Designing a minibinder against the RuvABC regulatory subunit

The target was the regulatory subunit of the RuvABC resolvasome from Pasteurellaceae, or possibly a portion of that protein.

Target sequence: MGFGPKLALAILSAMSVEQFAYAIEREELSKLTKIPGVGKKTAERLLVELKGKFKGVKQSDFFVESTHIPLSPSIESHSESSSDEAISALIALGYKPAEAEKMVKRVAKPELTSEQVIREALKAAL

Starting design: GEEEESEEEKEMEEKFRLAMFLLSKSYPGESPTSVGIKALATFRKLVKSEKMMKKAIKIFLEMLDQ

Modelled complex:
Amino acid sequence: MGFGPKLALAILSAMSVEQFAYAIEREELSKLTKIPGVGKKTAERLLVELKGKFKGVKQSDFFVESTHIPLSPSIESHSESSSDEAISALIALGYKPAEAEKMVKRVAKPELTSEQVIREALKAAL
Amino acid sequence: GEEEESEEEKEMEEKFRLAMFLLSKSYPGESPTSVGIKALATFRKLVKSEKMMKKAIKIFLEMLDQ
């Protein structure tokens, strides 16, 4: 349950941002349940989690505080190179593997983290 | 020019911002970059337009720059 990528896609495909925000604010369960994959329980969760939260949609202050990211068990998974992690992330975005590799090679530096490489690669691709 | 964005482009921009918002609620412990990658991947399935994807990427990078 929750607001995974599939639910987000269904919401965005079914209605405009204004229609969705209106349905949440007015607690229109019937309109929410018309979204594919959204039943009554999911619609009720959307109301509980989102009512009163839309004040910043146009201003996009969703990442308000820099959260100090806890060290995940960084471990044995390929943190041997920020470049490899960045390439994998770009492939997850939908770039072809050869394209993702080229984007990363253009901007990679030894001192950059994978997140920094991803940001620089995306900037250069614009 | 002063931005003569089409209504379609403005709607898609709002949709990407909503995607970011929804996914940030689903992954509260994830970095802004990680959430943004998920949002961009979701948005790419929605629009399939390279032009719109470039706008979404610009919005994402601007949000990270504060």
């Amino acid at each position: 349950m929750g607001f995974g990528p599939k639910l987000a896609l269904a919401i965005l495909s079914a209605m405009s941002v204004e229609q969705f925000a209106y349905a949440i604010e007015r607690e229109e369960l019937s309109k929410l349940t018309k979204i594919p994959g959204v039943g009554k329980k999911t619609a009720e969760r959307l109301l509980v989690e989102l009512k009163g939260k839309f004040k910043g949609v146009k201003q996009s202050d969703f990442f308000v505080e820099s959260t100090h990211i806890p060290l995940s068990p960084s471990i044995e998974s390929h943190s041997e190179s920020s470049s490899d992690e960045a390439i994998s992330a770009l492939i997850a975005l939908g770039y072809k593997p050869a394209e993702a590799e080229k984007m990363v090679k253009r901007v990679a530096k030894p001192e950059l983290t994978s997140e920094q490489v991803i940001r620089e690669a995306l900037k250069a691709a614009l | 020019g002063e931005e003569e964005e089409s209504e379609e482009e403005k709607e898609m921009e709002e949709k990407f911002r909503l995607a970011m918002f929804l996914l940030s609620k689903s992954y509260p412990g994830e970095s802004p970059t990680s959430v943004g990658i998920k949002a961009l991947a979701t948005f790419r399935k929605l629009v399939k337009s390279e032009k719109m994807m470039k706008k979404a990427i610009k919005i994402f990078l601007e949000m990270l720059d504060q």

The starting design was a 66-residue minibinder with three helices. Helix 1 laid L18 and F21 against a hydrophobic target surface that included L12, V17, F20, L50, F54 and F62, while binder K15 and S26 hydrogen-bonded to the backbone of target L12 and F3, respectively. Helix 2 ran from target E115 past L93 to L9, L12 and S13. Helix 3 rested on target L122 and L126, and its D65 formed a salt bridge with target R119.

All structures and binding effects here are computed estimates that only experiment could confirm. Each trial changed the binder and was compared with the incumbent, the best design up to that point.

1. For T42V, the predicted call was essentially no effect on binding. Binder T42, in helix 2, had leaned on target L9, and valine reached P5 and A8 as well. Exchanging a hydroxyl for a methyl group suited these nonpolar neighbors chemically, but the wider contact brought no clear benefit. The starting design remained the incumbent.

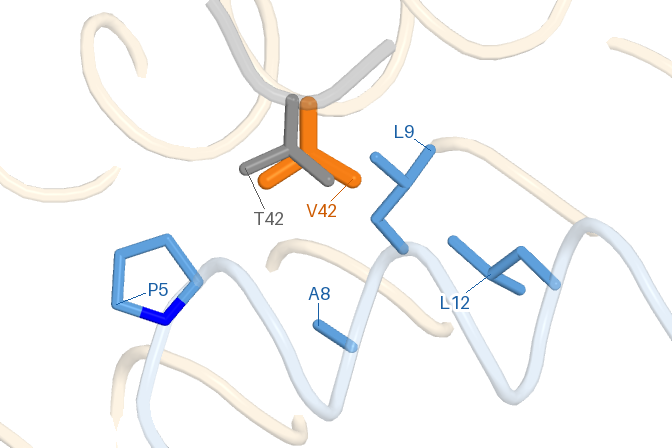
T42V near target P5, A8, L9 and L12, with the old side chain gray, the new one orange and target residues blue. The close-ups each come from a single predicted structure, whose polar contacts are dashed; only those that persist from model to model count as bonds in the text.

2. Under F21I, predicted binding was about the same. The binder's phenylalanine in helix 1 had rested against target L50, K53, F54 and F62, whereas the smaller isoleucine only grazed L50, F54 and F62. Binder M20 lost target F63, but binder L22 picked up target I11 and binder L23 picked up G4, which may have compensated. The change was not kept.

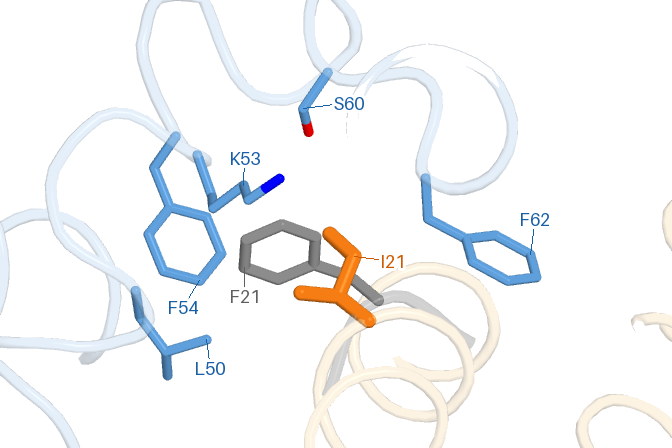
F21I among target L50, K53, F54, S60 and F62.

3. For L18F+K58R+F60L, the computed verdict on binding was neutral. In helix 1, F18 met the same target residues as leucine had: L12, V17, F20 and F54. In helix 3, R58 preserved the contact with target L126, while L60 gave up the phenylalanine's contact with target L122. The patch around binder position 18 apparently had room for a ring, though opposing effects could have cancelled. The incumbent stayed.

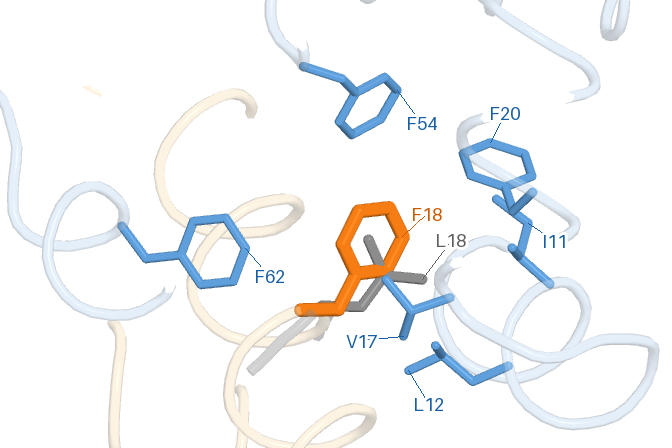
L18F with target I11, L12, V17, F20, F54 and F62.

4. Following T33V, the binder was expected to hold the target more tightly. Threonine, near the start of helix 2, had lain against target E115, and valine kept that contact while adding I118. The two side chains have nearly the same shape, so the gain probably came from presenting a methyl group, in place of a hydroxyl, to a hydrophobic neighbor. This design became the incumbent.

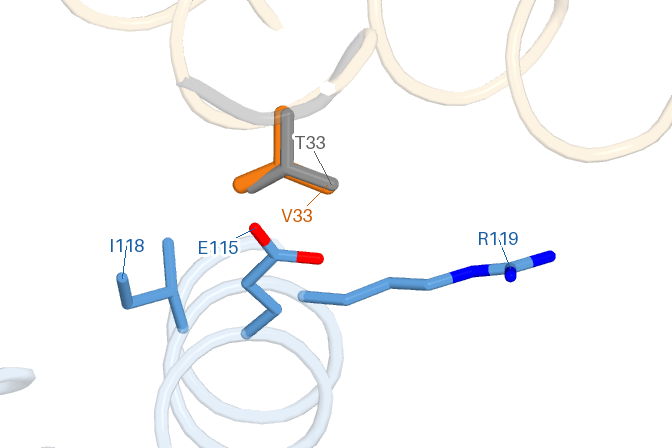
T33V beside target E115, I118 and R119.

5. Introduced into the incumbent, I37N produced a large loss in predicted binding. Binder I37, in helix 2, had covered target A89 and L93. With asparagine the complex could not be modelled reliably, so no new contacts could be assigned. A plausible reason is that burying an amide against these nonpolar residues would strip away its water without supplying hydrogen-bond partners. The change was discarded.

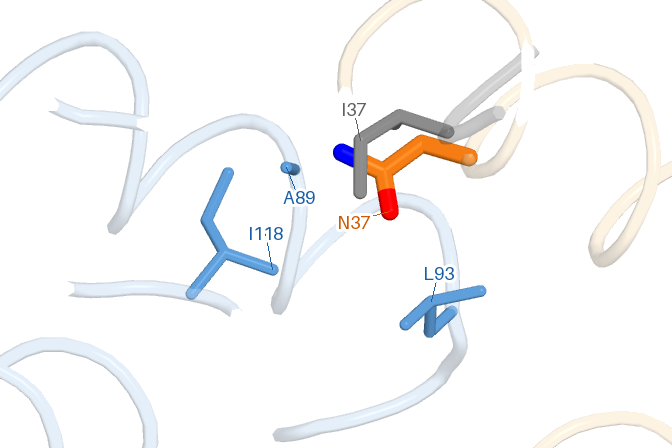
I37N with target A89, L93 and I118.

6. With K15F+F21M+M63F, the prediction was reduced binding. The binder adopted a different pose, in which F15 touched target F3, whereas K15 had lain against L12 and V17 and hydrogen-bonded to the L12 backbone. Binder M21 had no lasting hold on the target patch around L50 and F54, and the new phenylalanine in helix 3 lost methionine's contact with target F62. A phenyl ring cannot replace lysine's hydrogen bond, which may have mattered, but no change was tested separately. None was kept.

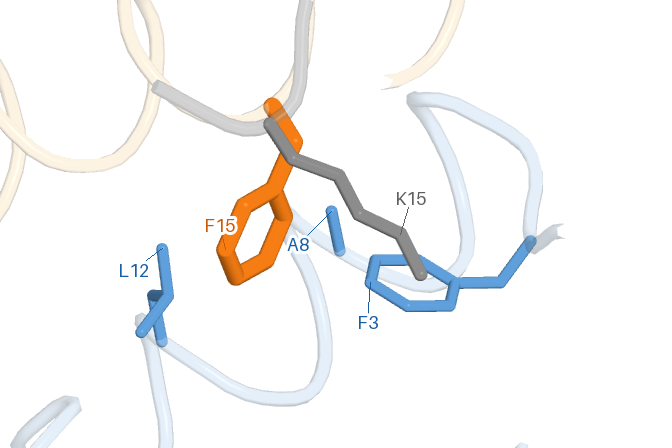
K15F with target F3, A8 and L12, the old binder superimposed on the new pose.

7. Under I37V, modelled binding was largely unaffected. The binder's valine still reached target A89 but fell short of L93. Set beside the asparagine result, this suggested that nonpolar character mattered more here than the full length of isoleucine. The incumbent retained I37.

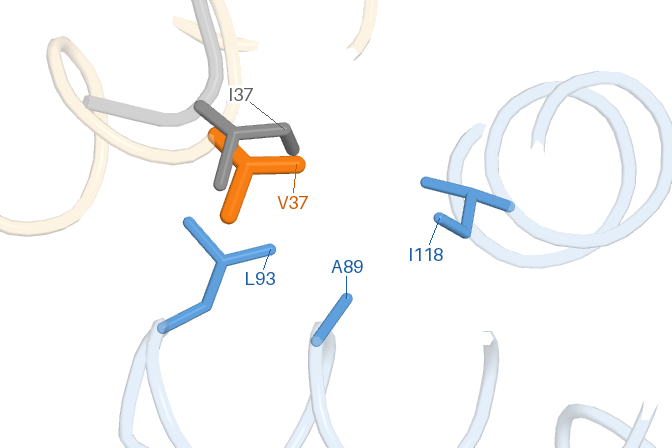
I37V with target A89, L93 and I118.

8. For E14I+S31H+I37W, the predicted verdict was strongly unfavorable. No dependable placement of the binder emerged. In the incumbent, binder E14 had touched target V17, loop residue S31 had hydrogen-bonded to target E115, and I37 had sat on target A89 and L93. Tryptophan may have been too bulky for a site that accepted isoleucine and valine, but either accompanying change could also have been responsible. The set was dropped.

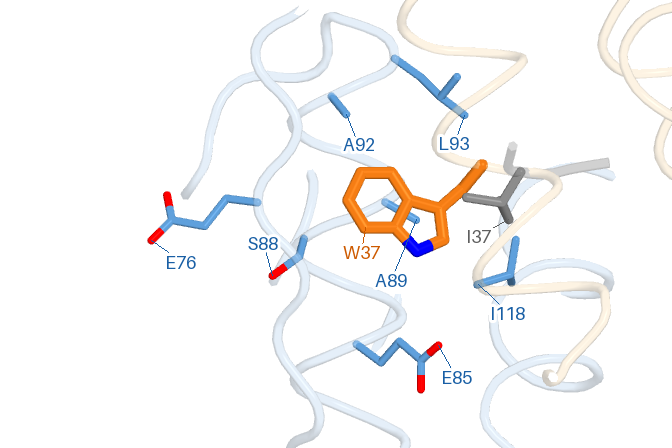
I37W among target E76, E85, S88, A89, A92, L93 and I118.

9. Following R17V+G29Y+S31Y, the binder was predicted to bind much less tightly. V17 in binder helix 1 lost arginine's contact with target F62, and loop position 29 stayed clear of the target as either residue. Binder Y31 traded serine's hydrogen bond to target E115 for contacts with L71, S72 and P73. The pose shifted, so that binder D65 gained a salt bridge to target K123 while binder E14 and F21 left target V17 and L50. The new contacts apparently did not repay the disturbance, and the incumbent stood.

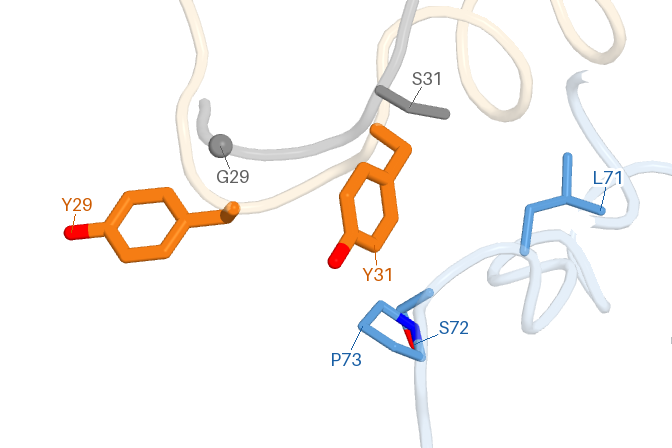
S31Y and G29Y with target L71, S72 and P73, the old binder superimposed on the new pose.

10. On its own, L18V produced a loss in computed binding. Leucine had reached target L12, V17 and F20, but valine made no lasting contact. The binder shifted, and its E14, F21 and L22 lost target V17, L50 and A8, respectively, although its D65 gained a salt bridge to target K123. Since phenylalanine had been tolerated in trial 3, this position seemed to need a hydrophobic side chain with enough reach to seat helix 1. L18 was retained.

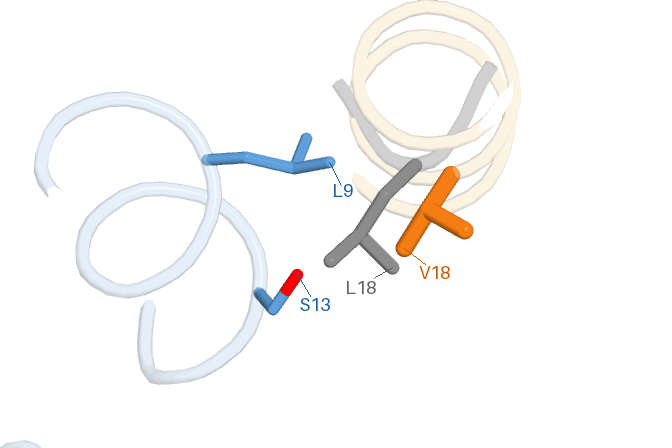
L18V with target L9 and S13, the old binder superimposed on the new pose.

11. For S26L, the predicted call was weaker binding. Serine, at the end of binder helix 1, had touched target G2 and F3 and hydrogen-bonded to the F3 backbone. Leucine touched only F3, and the pose moved. Binder E14 and K15 both lost target V17, and K15 also lost its hydrogen bond to target L12. Extra bulk against the target's N-terminal loop may have displaced the helix. The change was rejected.

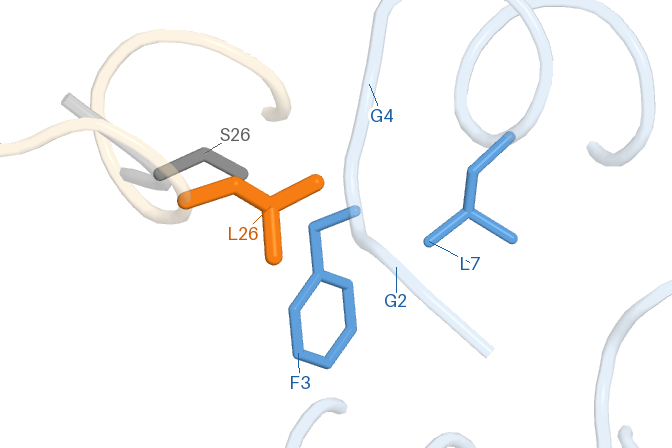
S26L beside target G2, F3, G4 and L7.

12. Under E11D+R17H+L46A, predicted binding was worse. Binder E11 had touched target S16 and hydrogen-bonded to the V17 backbone, but the shorter aspartate only brushed S16. Binder H17 kept target F62 and added Q59. In helix 2, L46 had covered target L9, L12 and S13, whereas alanine scarcely reached L9, and neighboring binder K45 lost L9 too. Shortening either position 11 or 46 could explain the loss. The incumbent was unchanged.

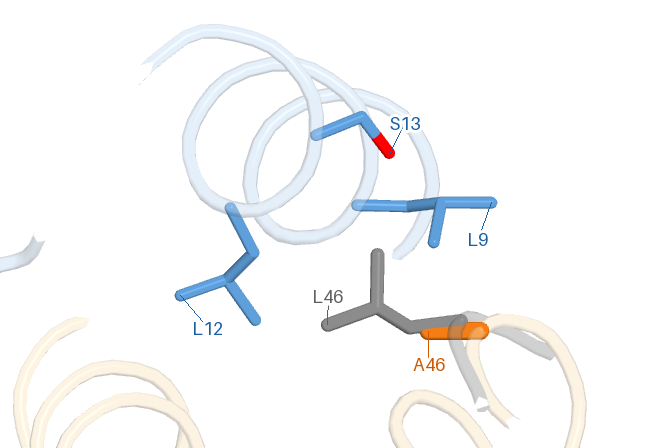
L46A with target L9, L12 and S13.

13. For S26G, the computed verdict on binding was favorable. Glycine gave up serine's hydrogen bond to the backbone of target F3 and only skimmed G2 and F3, while binder K25 gained a contact with F3. That hydrogen bond was evidently dispensable. Together with the leucine result, this suggested that the target's loop preferred free space at binder position 26. The new incumbent carried T33V+S26G.

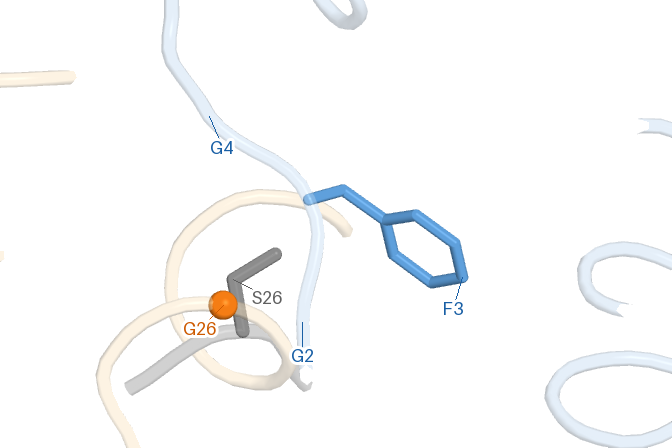
S26G beside target G2, F3 and G4.

14. Following R44N+F60N+L64R, the binder was expected to bind far more weakly. Its position on the target became too uncertain to interpret. Previously, R44 in binder helix 2 had lightly touched target L93 and G94, while F60 and L64 in helix 3 had rested on target L122 and R119. The changes put a polar amide by a leucine and a positive charge by an arginine. Either might have been costly, but their effects were not separated. None was carried forward.

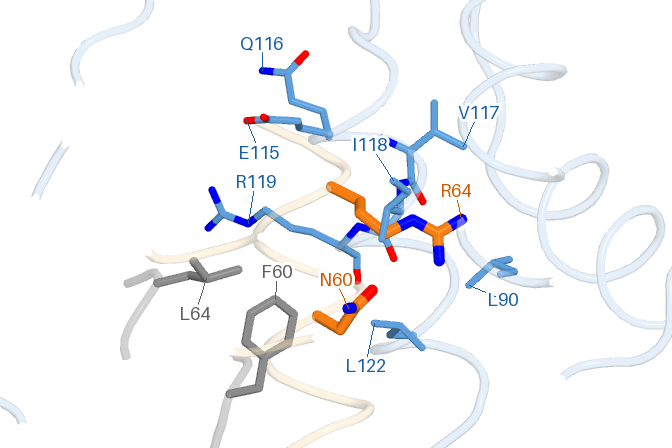
F60N and L64R with target L90, E115, Q116, V117, I118, R119 and L122, the variant superimposed on the earlier design's pose.

15. Introduced into this newer incumbent, T42V produced no net change in predicted binding. Binder T42 now touched target A8 as well as L9, and valine added P5. As in trial 1, a broader nonpolar contact did not amount to an improvement, so threonine stayed.

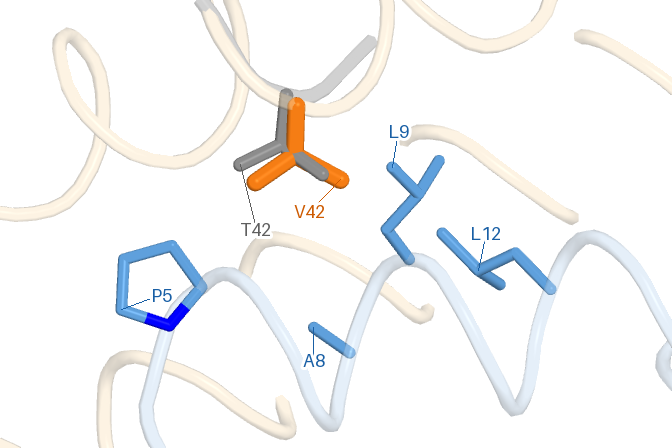
T42V with target P5, A8, L9 and L12.

16. With E2P+E14S+F21M, the prediction was enhanced binding. Binder position 2 lay away from the target before and after, and S14 maintained glutamate's contact with target V17. Binder M21 kept target L50 and F54, exchanging K53 and F63 for F62, while binder K58 lost target L126. Flexible methionine may have fitted this hydrophobic patch well, but it had also appeared in the weaker design of trial 6, and the contacts did not reveal which change helped. All three entered the incumbent.

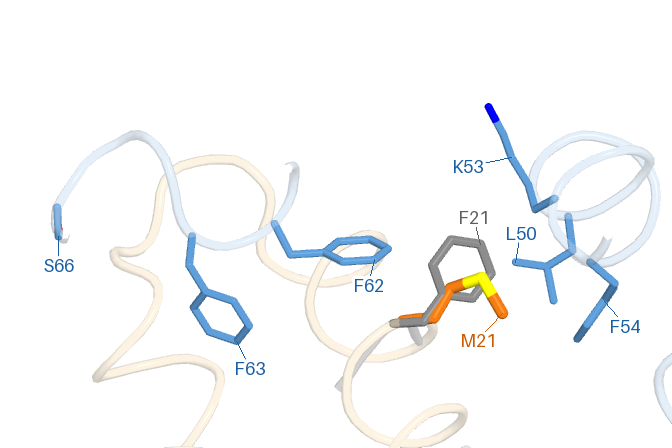
F21M among target L50, K53, F54, F62, F63 and S66.

17. Under E3G+F43L+I59A, modelled binding was about the same. None of the replaced binder residues had consistently touched the target, and among their replacements only L43, in helix 2, grazed target L12. Binder K25 gained a salt bridge to target E49, while binder P32 and M63 lost target F63 and binder L46 lost target L9. These indirect effects may have balanced out. The incumbent was retained.

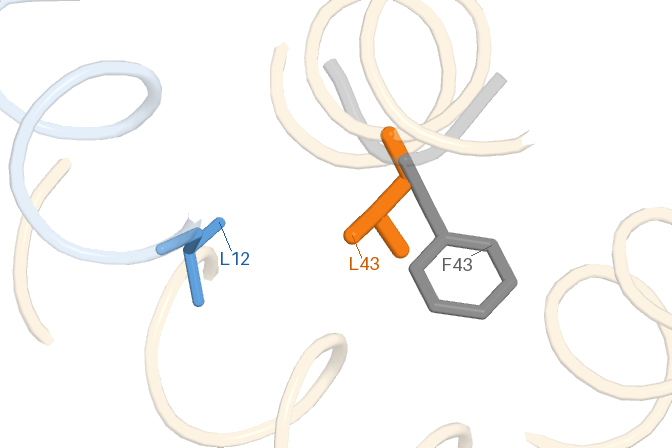
F43L near target L12.

The best design overall was that of trial 16, carrying E2P+E14S+F21M+S26G+T33V. It was predicted to bind far better than the starting design, and its interface was modelled with confidence.

Final design: GPEEESEEEKEMESKFRLAMMLLSKGYPGESPVSVGIKALATFRKLVKSEKMMKKAIKIFLEMLDQ

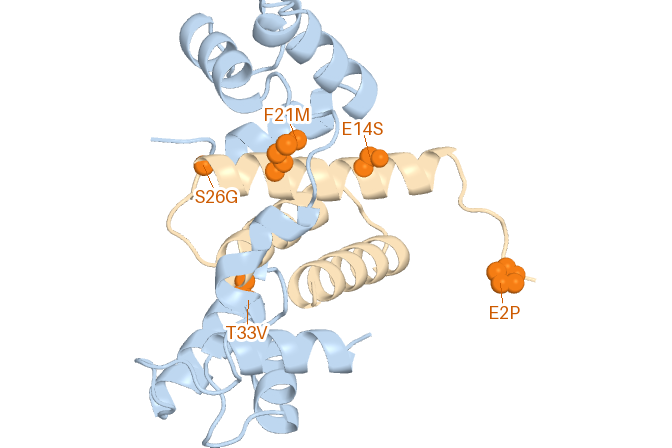
The whole final complex, with the target pale blue, the binder pale orange and side chains differing from the start as orange spheres.

The predictions favored a largely hydrophobic interface with side chains sized to each site. In binder helix 1, position 18 needed the reach of leucine or phenylalanine toward target L12, V17 and F20. Position 21, facing target L50 and F54, accepted phenylalanine, isoleucine or, depending on the other changes, methionine. Position 26, beside target G2 and F3, did best as glycine. In helix 2, the predictions favored valine at 33 against target I118, and isoleucine or valine at 37 against A89, with little preference between threonine and valine at 42.

Less certain support, from combined changes, favored keeping binder E11, K15 and S31 for their hydrogen bonds to target V17, L12 and E115, binder L46 over target L9 and L12, and nonpolar residues at 60 and 64. The salt bridge from binder D65 to target R119 was present in both the starting and final designs but was never tested directly. The predictions argued most directly against a short side chain at 18, bulk at 26 and a polar amide at 37, and more tentatively against large rings at 31 or 37 and a positive charge facing target R119.